The starting design was a nanobody modelled against the helical surface of an HPt domain-containing protein from Rhodobacterales, with CDR3 supplying much of the contact. All effects on binding described here, like the structures themselves, were computed rather than measured. Residues are numbered sequentially along each chain, not by an antibody scheme.

Target sequence: MAPVERPAMNTAQIETLCCDLGPNAAEDVVCRAMEELAQRLCIIQRQASAGPQEDMHKGLKALAAIADQIGLCTLSRVAHDVMTCIEYGDRVAEAATLARLTRTGERSLTELWDISAFSL

Starting nanobody: QVKLQESGGGLVQPGESLTLSCAVSVRDFSISRLGWYRQAPGKQREMVASILSDGSTNYLDSVKGRFTVSRDNTKNTVKLQMNSLKPEDTAIYYCNAADKDGLSFSRYWGQGTQVTVSS

The two are predicted to dock like this:
Amino acid sequence: MAPVERPAMNTAQIETLCCDLGPNAAEDVVCRAMEELAQRLCIIQRQASAGPQEDMHKGLKALAAIADQIGLCTLSRVAHDVMTCIEYGDRVAEAATLARLTRTGERSLTELWDISAFSL
Amino acid sequence: QVKLQESGGGLVQPGESLTLSCAVSVRDFSISRLGWYRQAPGKQREMVASILSDGSTNYLDSVKGRFTVSRDNTKNTVKLQMNSLKPEDTAIYYCNAADKDGLSFSRYWGQGTQVTVSS
Repeated sequence: MAPVERPAMNTAQIETLCCDLGPNAAEDVVCRAMEELAQRLCIIQRQASAGPQEDMHKGLKALAAIADQIGLCTLSRVAHDVMTCIEYGDRVAEAATLARLTRTGERSLTELWDISAFSL
Repeated sequence: QVKLQESGGGLVQPGESLTLSCAVSVRDFSISRLGWYRQAPGKQREMVASILSDGSTNYLDSVKGRFTVSRDNTKNTVKLQMNSLKPEDTAIYYCNAADKDGLSFSRYWGQGTQVTVSS
């Protein structure tokens, strides 16, 4: 049974950034976060296929930190779930949760992409 | 190979107009989001105007009604028409393109063109 999907993003956190920084600075922070998330997600996909597990764990930790900074709570949670699977050596759960990470990552980037075009 | 090249900057008097142009070489120009940013000395870079693939636009409040962004998908160019220029518009203006495809997101920047509005 697939888990119920939740919104990828907490829009209140983006609104807080806009209030704190102004819409131009907030847009730049969001766009820089999108660049970093996209790069790390692509690297993690390659590492899952052929890379060392230790490098993947470090990448997941960095990804979760960035996701937390901009309110991508679901992406951060799934990244931590993959880290837990690696730590326990549960290769079946790891593969399943990595697939969920990819899906959640694509949805998160799409939601940020849509907001970055209109939120300012 | 991605390349953005700005042109059209210069020195003008207040109230005059300039047209900036940017030649954009990206994988798929037709789906790119394009924009103009500027950075004045001692200030943070700020978005001035953006134009989406469907032609919709956004503007910095201080330039609304004075600046117009447009794109030409045939010539792979984006332009910024700047009318009623003021000294506070003095900055280096950068062309920007942003692309998203699945898990890929990238932004690309030109080297900038100087716009100076004398006081």

The binder's R33 (CDR1) and A98, K100 and F105 (CDR3) gathered around target W113, and L103 lay against target L41, G105 and E106. Binder R107 formed salt bridges with target D28 and E35, while L52 of CDR2 rested on target A117 and F118. From the framework, Y37 hydrogen-bonded to target E27, and E46 and M47 met target N24. Each design was compared with the parent, meaning the best design up to that point.

The first design, S104→W in CDR3, gave a predicted loss. The serine had only grazed target A38, and with tryptophan the binder could not be placed with confidence. A large indole may not fit at this point in the loop.

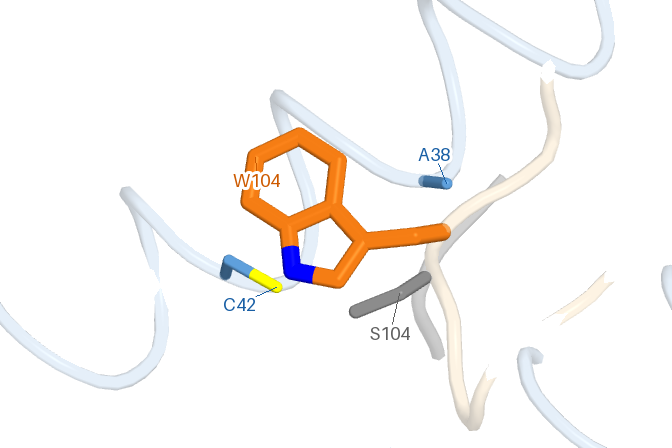
S104→W near target A38 and C42, with the old side chain in gray, the new one in orange and target residues in blue. In every panel, a dashed line is a polar contact in that particular model; the text goes by what most predictions agree on, which may be fewer bonds.

K100→W also underperformed in silico. The lysine had lain along target L109, T110 and W113 and hydrogen-bonded to T110. The variant had no reliable pose, perhaps because a rigid double ring cannot follow the path of a slender, flexible chain.

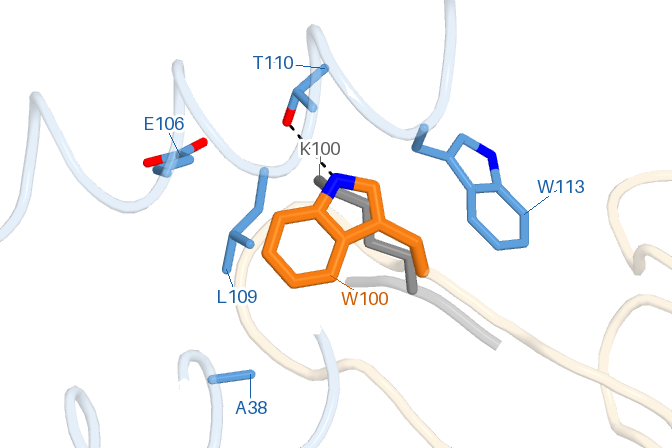
K100→W with target A38, E106, L109, T110 and W113.

With A98→L, the design was inferior by the score. Alanine had sat against target W113, and although leucine offers more nonpolar surface, no convincing complex emerged. Its branched shape may have been awkward beside the indole.

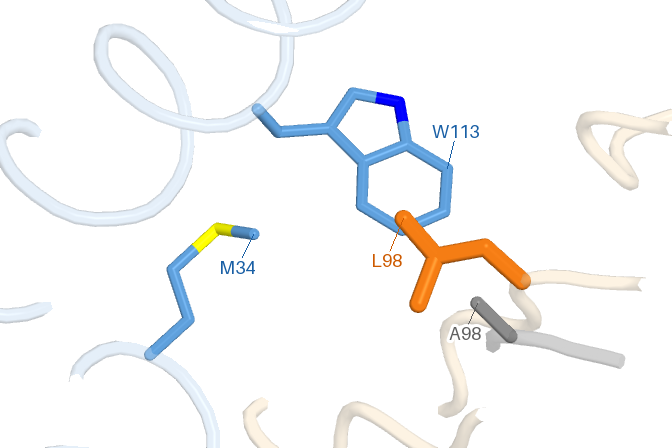
A98→L beside target M34 and W113.

F105→L brought a predicted loss. The phenyl ring had packed against target M34, E35 and W113, whereas the leucine variant found no dependable placement. Leucine keeps the hydrophobicity but not the flat face, so the ring itself probably mattered.

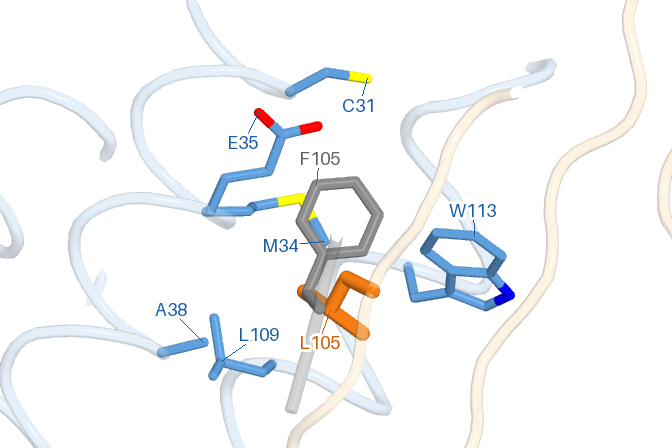
F105→L among target C31, M34, E35, A38, L109 and W113.

The pair L52→S/R107→Y underperformed in silico. It removed both the leucine covering target A117 and F118 and the arginine paired with target D28 and E35, and the pose became uncertain. Either edit could have been responsible.

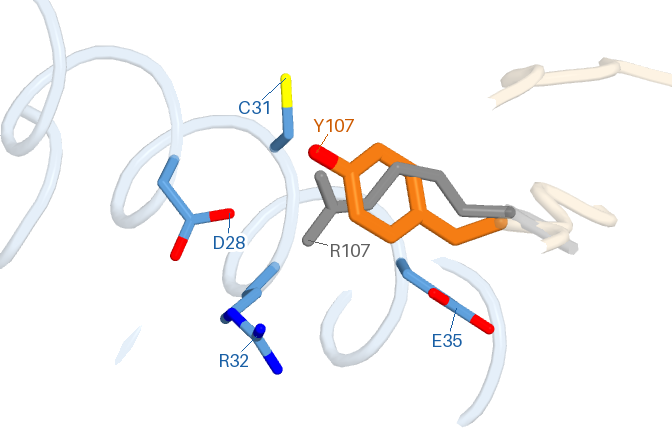
R107→Y with target D28, C31, R32 and E35.

D99→Y in CDR3 produced a large predicted gain and was carried forward. Tyrosine, like the aspartate before it, only brushed target W113. Binder R33 picked up target A117, while L103 lost its packing on target L41 and R107 its packing on target E35. These small shifts do not explain the result. Removing a negative charge near an acidic surface may have helped, as might a change in the loop's preferred shape.

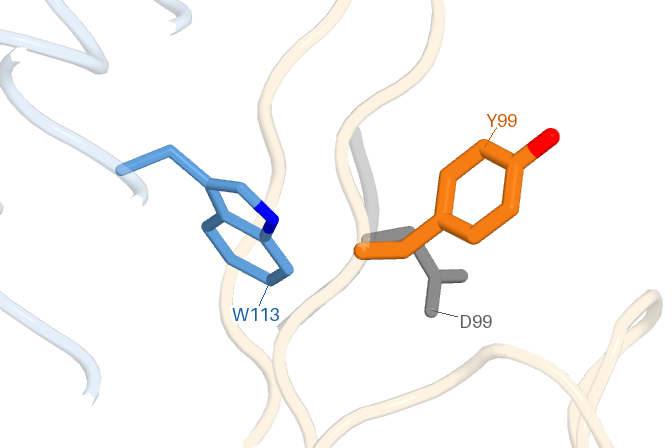
D99→Y near target W113.

On this new parent, K100→F was inferior by the score. Phenylalanine still touched target L109, T110 and W113 but could not hydrogen-bond to T110. Binder L103 also came away from target G105, and R107 lost its salt bridge to target E35, suggesting that the ring disturbed the rest of CDR3.

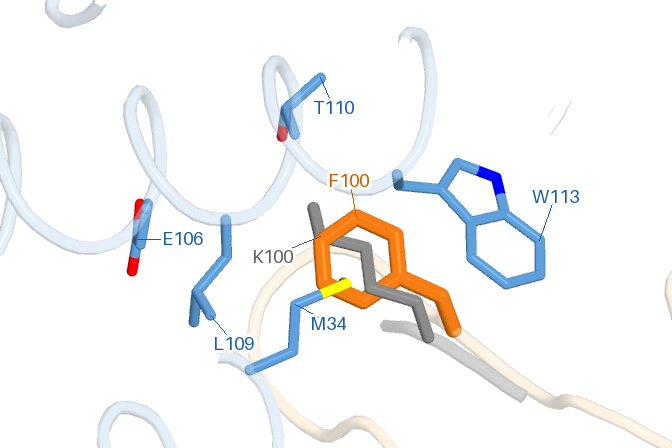
K100→F with target M34, E106, L109, T110 and W113.

A98→Q outperformed the parent in silico and joined D99→Y in the designs that followed. Glutamine packed on target W113 as alanine had, and the surroundings adjusted. Binder S32 reached W113, Y37 packed on target E27, and R107 settled back against target E35. In exchange, R33 lost its hydrogen bond to the W113 backbone, and L52 and K100 lost packing on target A117 and T110, respectively. Glutamine's unbranched stem and polar tip may suit this spot better than leucine, though the two were tried on different parents.

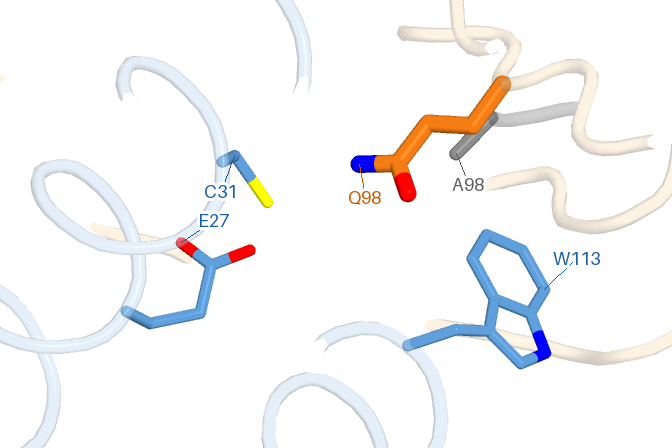
A98→Q with target E27, C31 and W113.

In CDR1, S32→N/R33→Y caused a large predicted loss. Serine had touched target W113, and arginine had packed on W113 and A117 while hydrogen-bonding to target S116. The variant could not be docked with confidence. Replacing a flexible cation with a ring is a plausible cause, but the asparagine may have contributed.

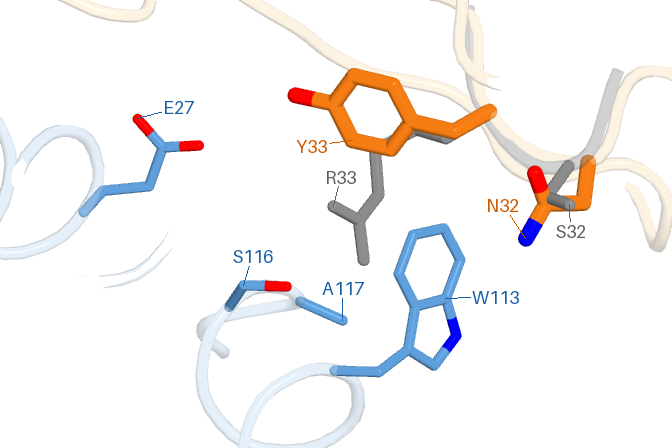
S32→N/R33→Y laid onto the parent's pose, with target E27, W113, S116 and A117.

K100→M/R107→S underperformed in silico. Methionine lay along target L109, T110 and W113 without the hydrogen bond, and serine touched target E35 but made neither of arginine's salt bridges. The binder shifted: its R33 left target S116 for a salt bridge with target E27, and its Y37 lost the hydrogen bond to E27. The missing charge at 107 could explain the slide, although neither edit was tested alone.

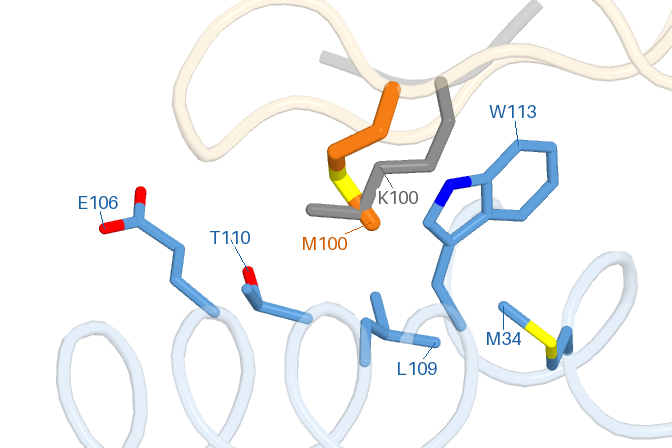
K100→M with target M34, E106, L109, T110 and W113.

The binder edit S32→R made no appreciable difference to the score, and the parent was retained. Unlike the serine on target W113, the arginine found no steady partner. Binder K100 regained packing on target T110, but R33 lost its bond to target S116, and R107 came close to the like charge of the target's own R32. The serine's contact therefore seemed dispensable.

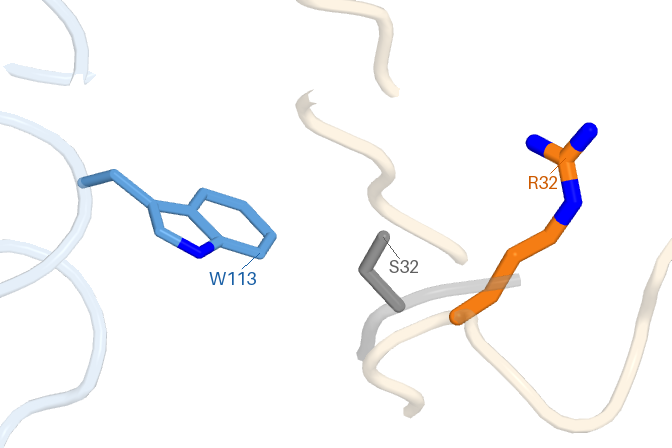
Binder S32→R near target W113.

K100→L came out about level in silico and was not adopted. Leucine kept the packing on target L109 and W113 and gave up the hydrogen bond to T110. Binder R33 traded its bond to target S116 for one to the W113 backbone, and L52 regained target A117. Position 100 apparently needed an aliphatic chain more than a charge or hydrogen bond, so the trouble with the aromatics was more likely their shape.

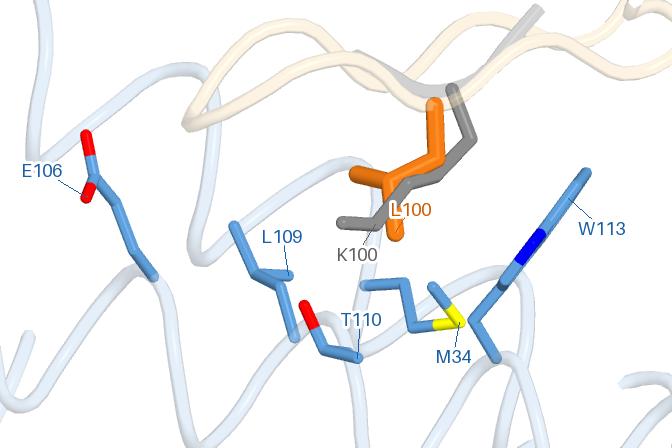
K100→L with target M34, E106, L109, T110 and W113.

R33→K/F105→Y was superior by the score and became the parent. Lysine stayed on target W113 and hydrogen-bonded to the backbone of S116, though it lacked arginine's contact with A117. Tyrosine covered target C31, M34, E35 and W113, just as phenylalanine had in the preceding parent, and its hydroxyl made no evident hydrogen bond. Both edits preserved the character of the side chain, and the contacts do not reveal which one helped.

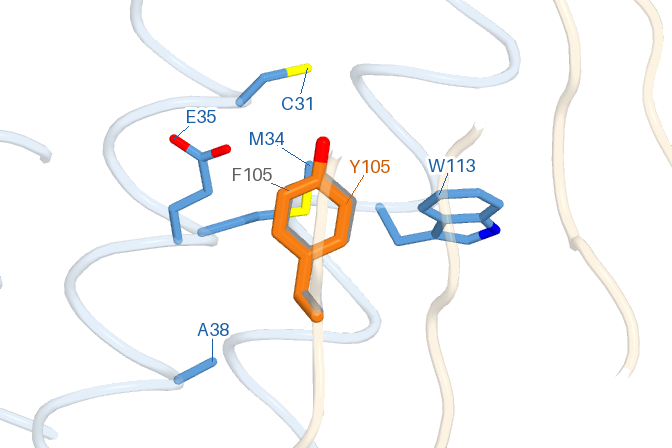
F105→Y among target C31, M34, E35, A38 and W113.

R107→F led to a large predicted loss. Arginine had bridged target D28 and E35 and packed on C31 and E35, and with phenylalanine no trustworthy pose remained. Because this edit stood alone, it is the clearest evidence that the acidic pair favors a positive partner over a nonpolar ring.

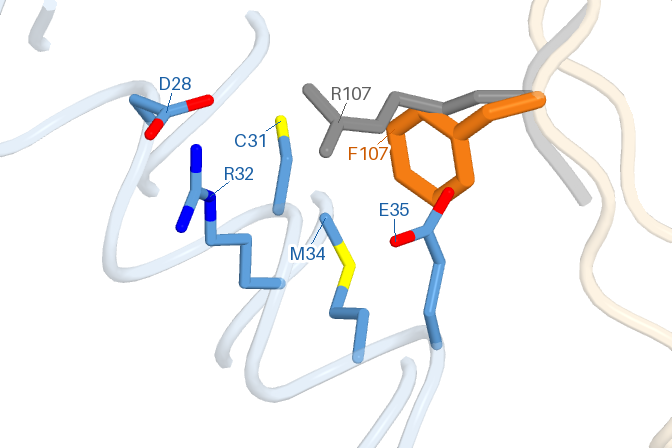
R107→F laid onto the parent's pose, with target D28, C31, R32, M34 and E35.

With Y105→E, the design underperformed by a wide margin in silico, and its placement became unreliable. The edit took the ring away from target C31, M34, E35 and W113. It also introduced a carboxylate that would probably be repelled by E35 and poorly solvated between M34 and W113.

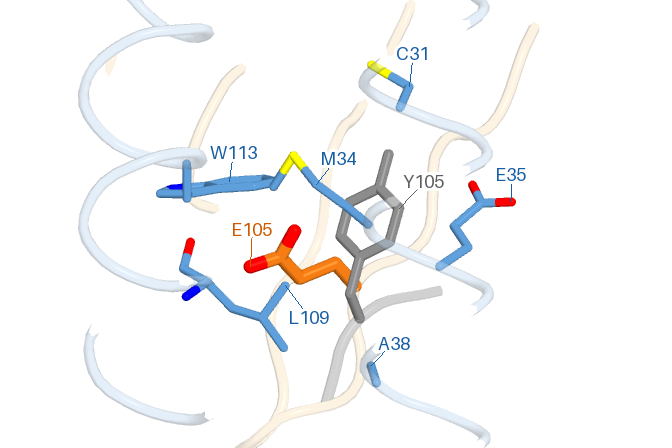
Y105→E among target C31, M34, E35, A38, L109 and W113.

The binder edit S32→H was inferior by the score. Histidine packed on target W113 as serine had, and nothing else changed noticeably, so the contacts leave this result unexplained.

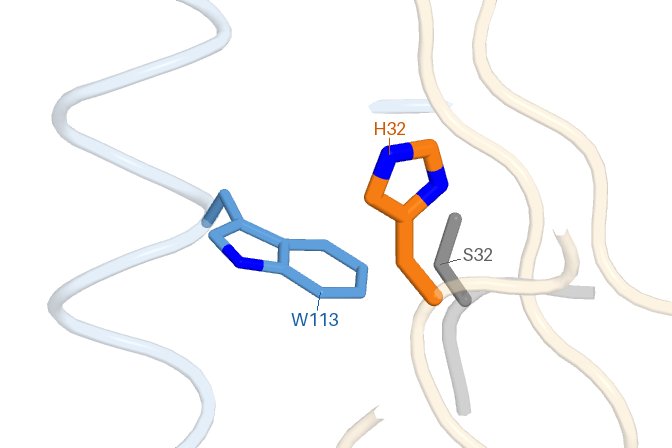
Binder S32→H beside target W113.

For S32→I/R107→F, the predicted loss was large. The parent's serine had touched target W113 and its arginine had paired with target D28 and E35, but the variant had no well-defined pose. R107→F alone had done much the same, so isoleucine offered no rescue and its own effect could not be read.

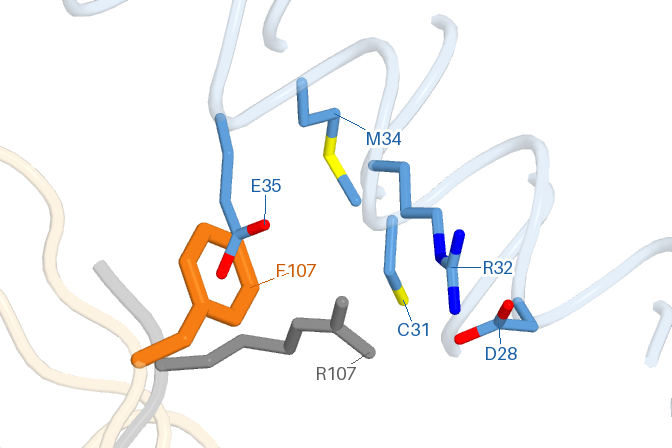
R107→F laid onto the parent's pose, with target D28, C31, R32, M34 and E35.

Y105→M was far inferior by the score. Methionine is nonpolar and adaptable, yet putting it in place of the ring on target C31, M34, E35 and W113 left no credible complex. Together with the leucine and glutamate results, this pointed to a need for an aromatic face at 105.

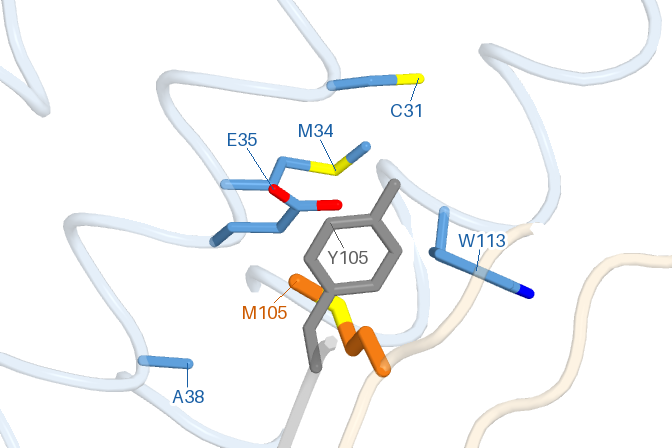
Y105→M among target C31, M34, E35, A38 and W113.

K33→R/S104→P underperformed heavily in silico. Lysine had contacted target W113 and the S116 backbone, serine had only skimmed target A38, and the variant could not be positioned reliably. Arginine had been accommodated at 33 in earlier parents, so a proline constraining the CDR3 backbone is the likelier cause, although the edits were not separated.

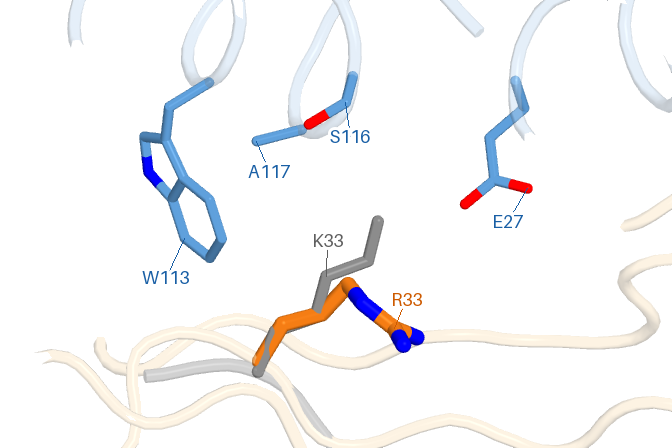
K33→R laid onto the parent's pose, with target E27, W113, S116 and A117.

The best design overall carried R33→K/A98→Q/D99→Y/F105→Y. It showed a large predicted gain over the start, and its interface was modelled with moderate confidence.

Final nanobody: QVKLQESGGGLVQPGESLTLSCAVSVRDFSISKLGWYRQAPGKQREMVASILSDGSTNYLDSVKGRFTVSRDNTKNTVKLQMNSLKPEDTAIYYCNAQYKDGLSYSRYWGQGTQVTVSS

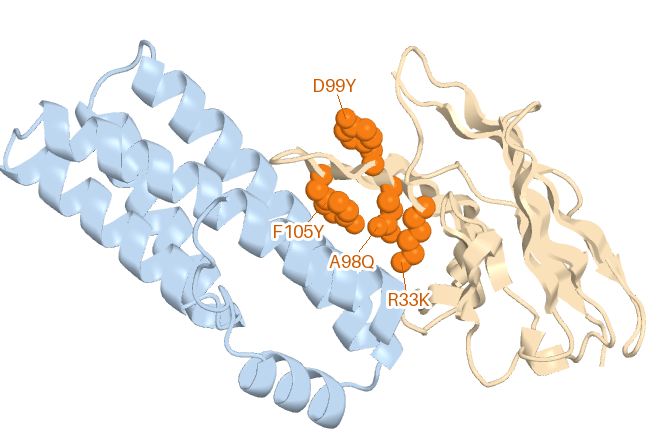
The final complex, with the target in pale blue, the binder in pale orange and the side chains that differ from the start as orange spheres.

For this target, the predictions favored a binder that surrounds W113 and answers the acidic pair D28 and E35. The clearest preferences were an aromatic ring at binder position 105, spanning target C31, M34, E35 and W113, and arginine at 107 for the salt bridges. Around W113, they favored glutamine at 98, lysine or leucine at 100, and a long, positive side chain at 33 that reaches target S116. Tyrosine was strongly preferred to aspartate at 99 despite making little contact, and nothing tried improved on serine at binder positions 32 or 104. Binder Y37, E46, M47, L52 and L103 completed the interface but were never varied alone.

The predictions argued against non-aromatic residues at 105, uncharged replacements at 107, aromatic rings at 100, leucine at 98, histidine at 32, and tryptophan or possibly proline at 104. Added hydrophobic bulk was no general recipe here, and the modelled interface did best when each side chain matched the shape and charge of the patch it faced.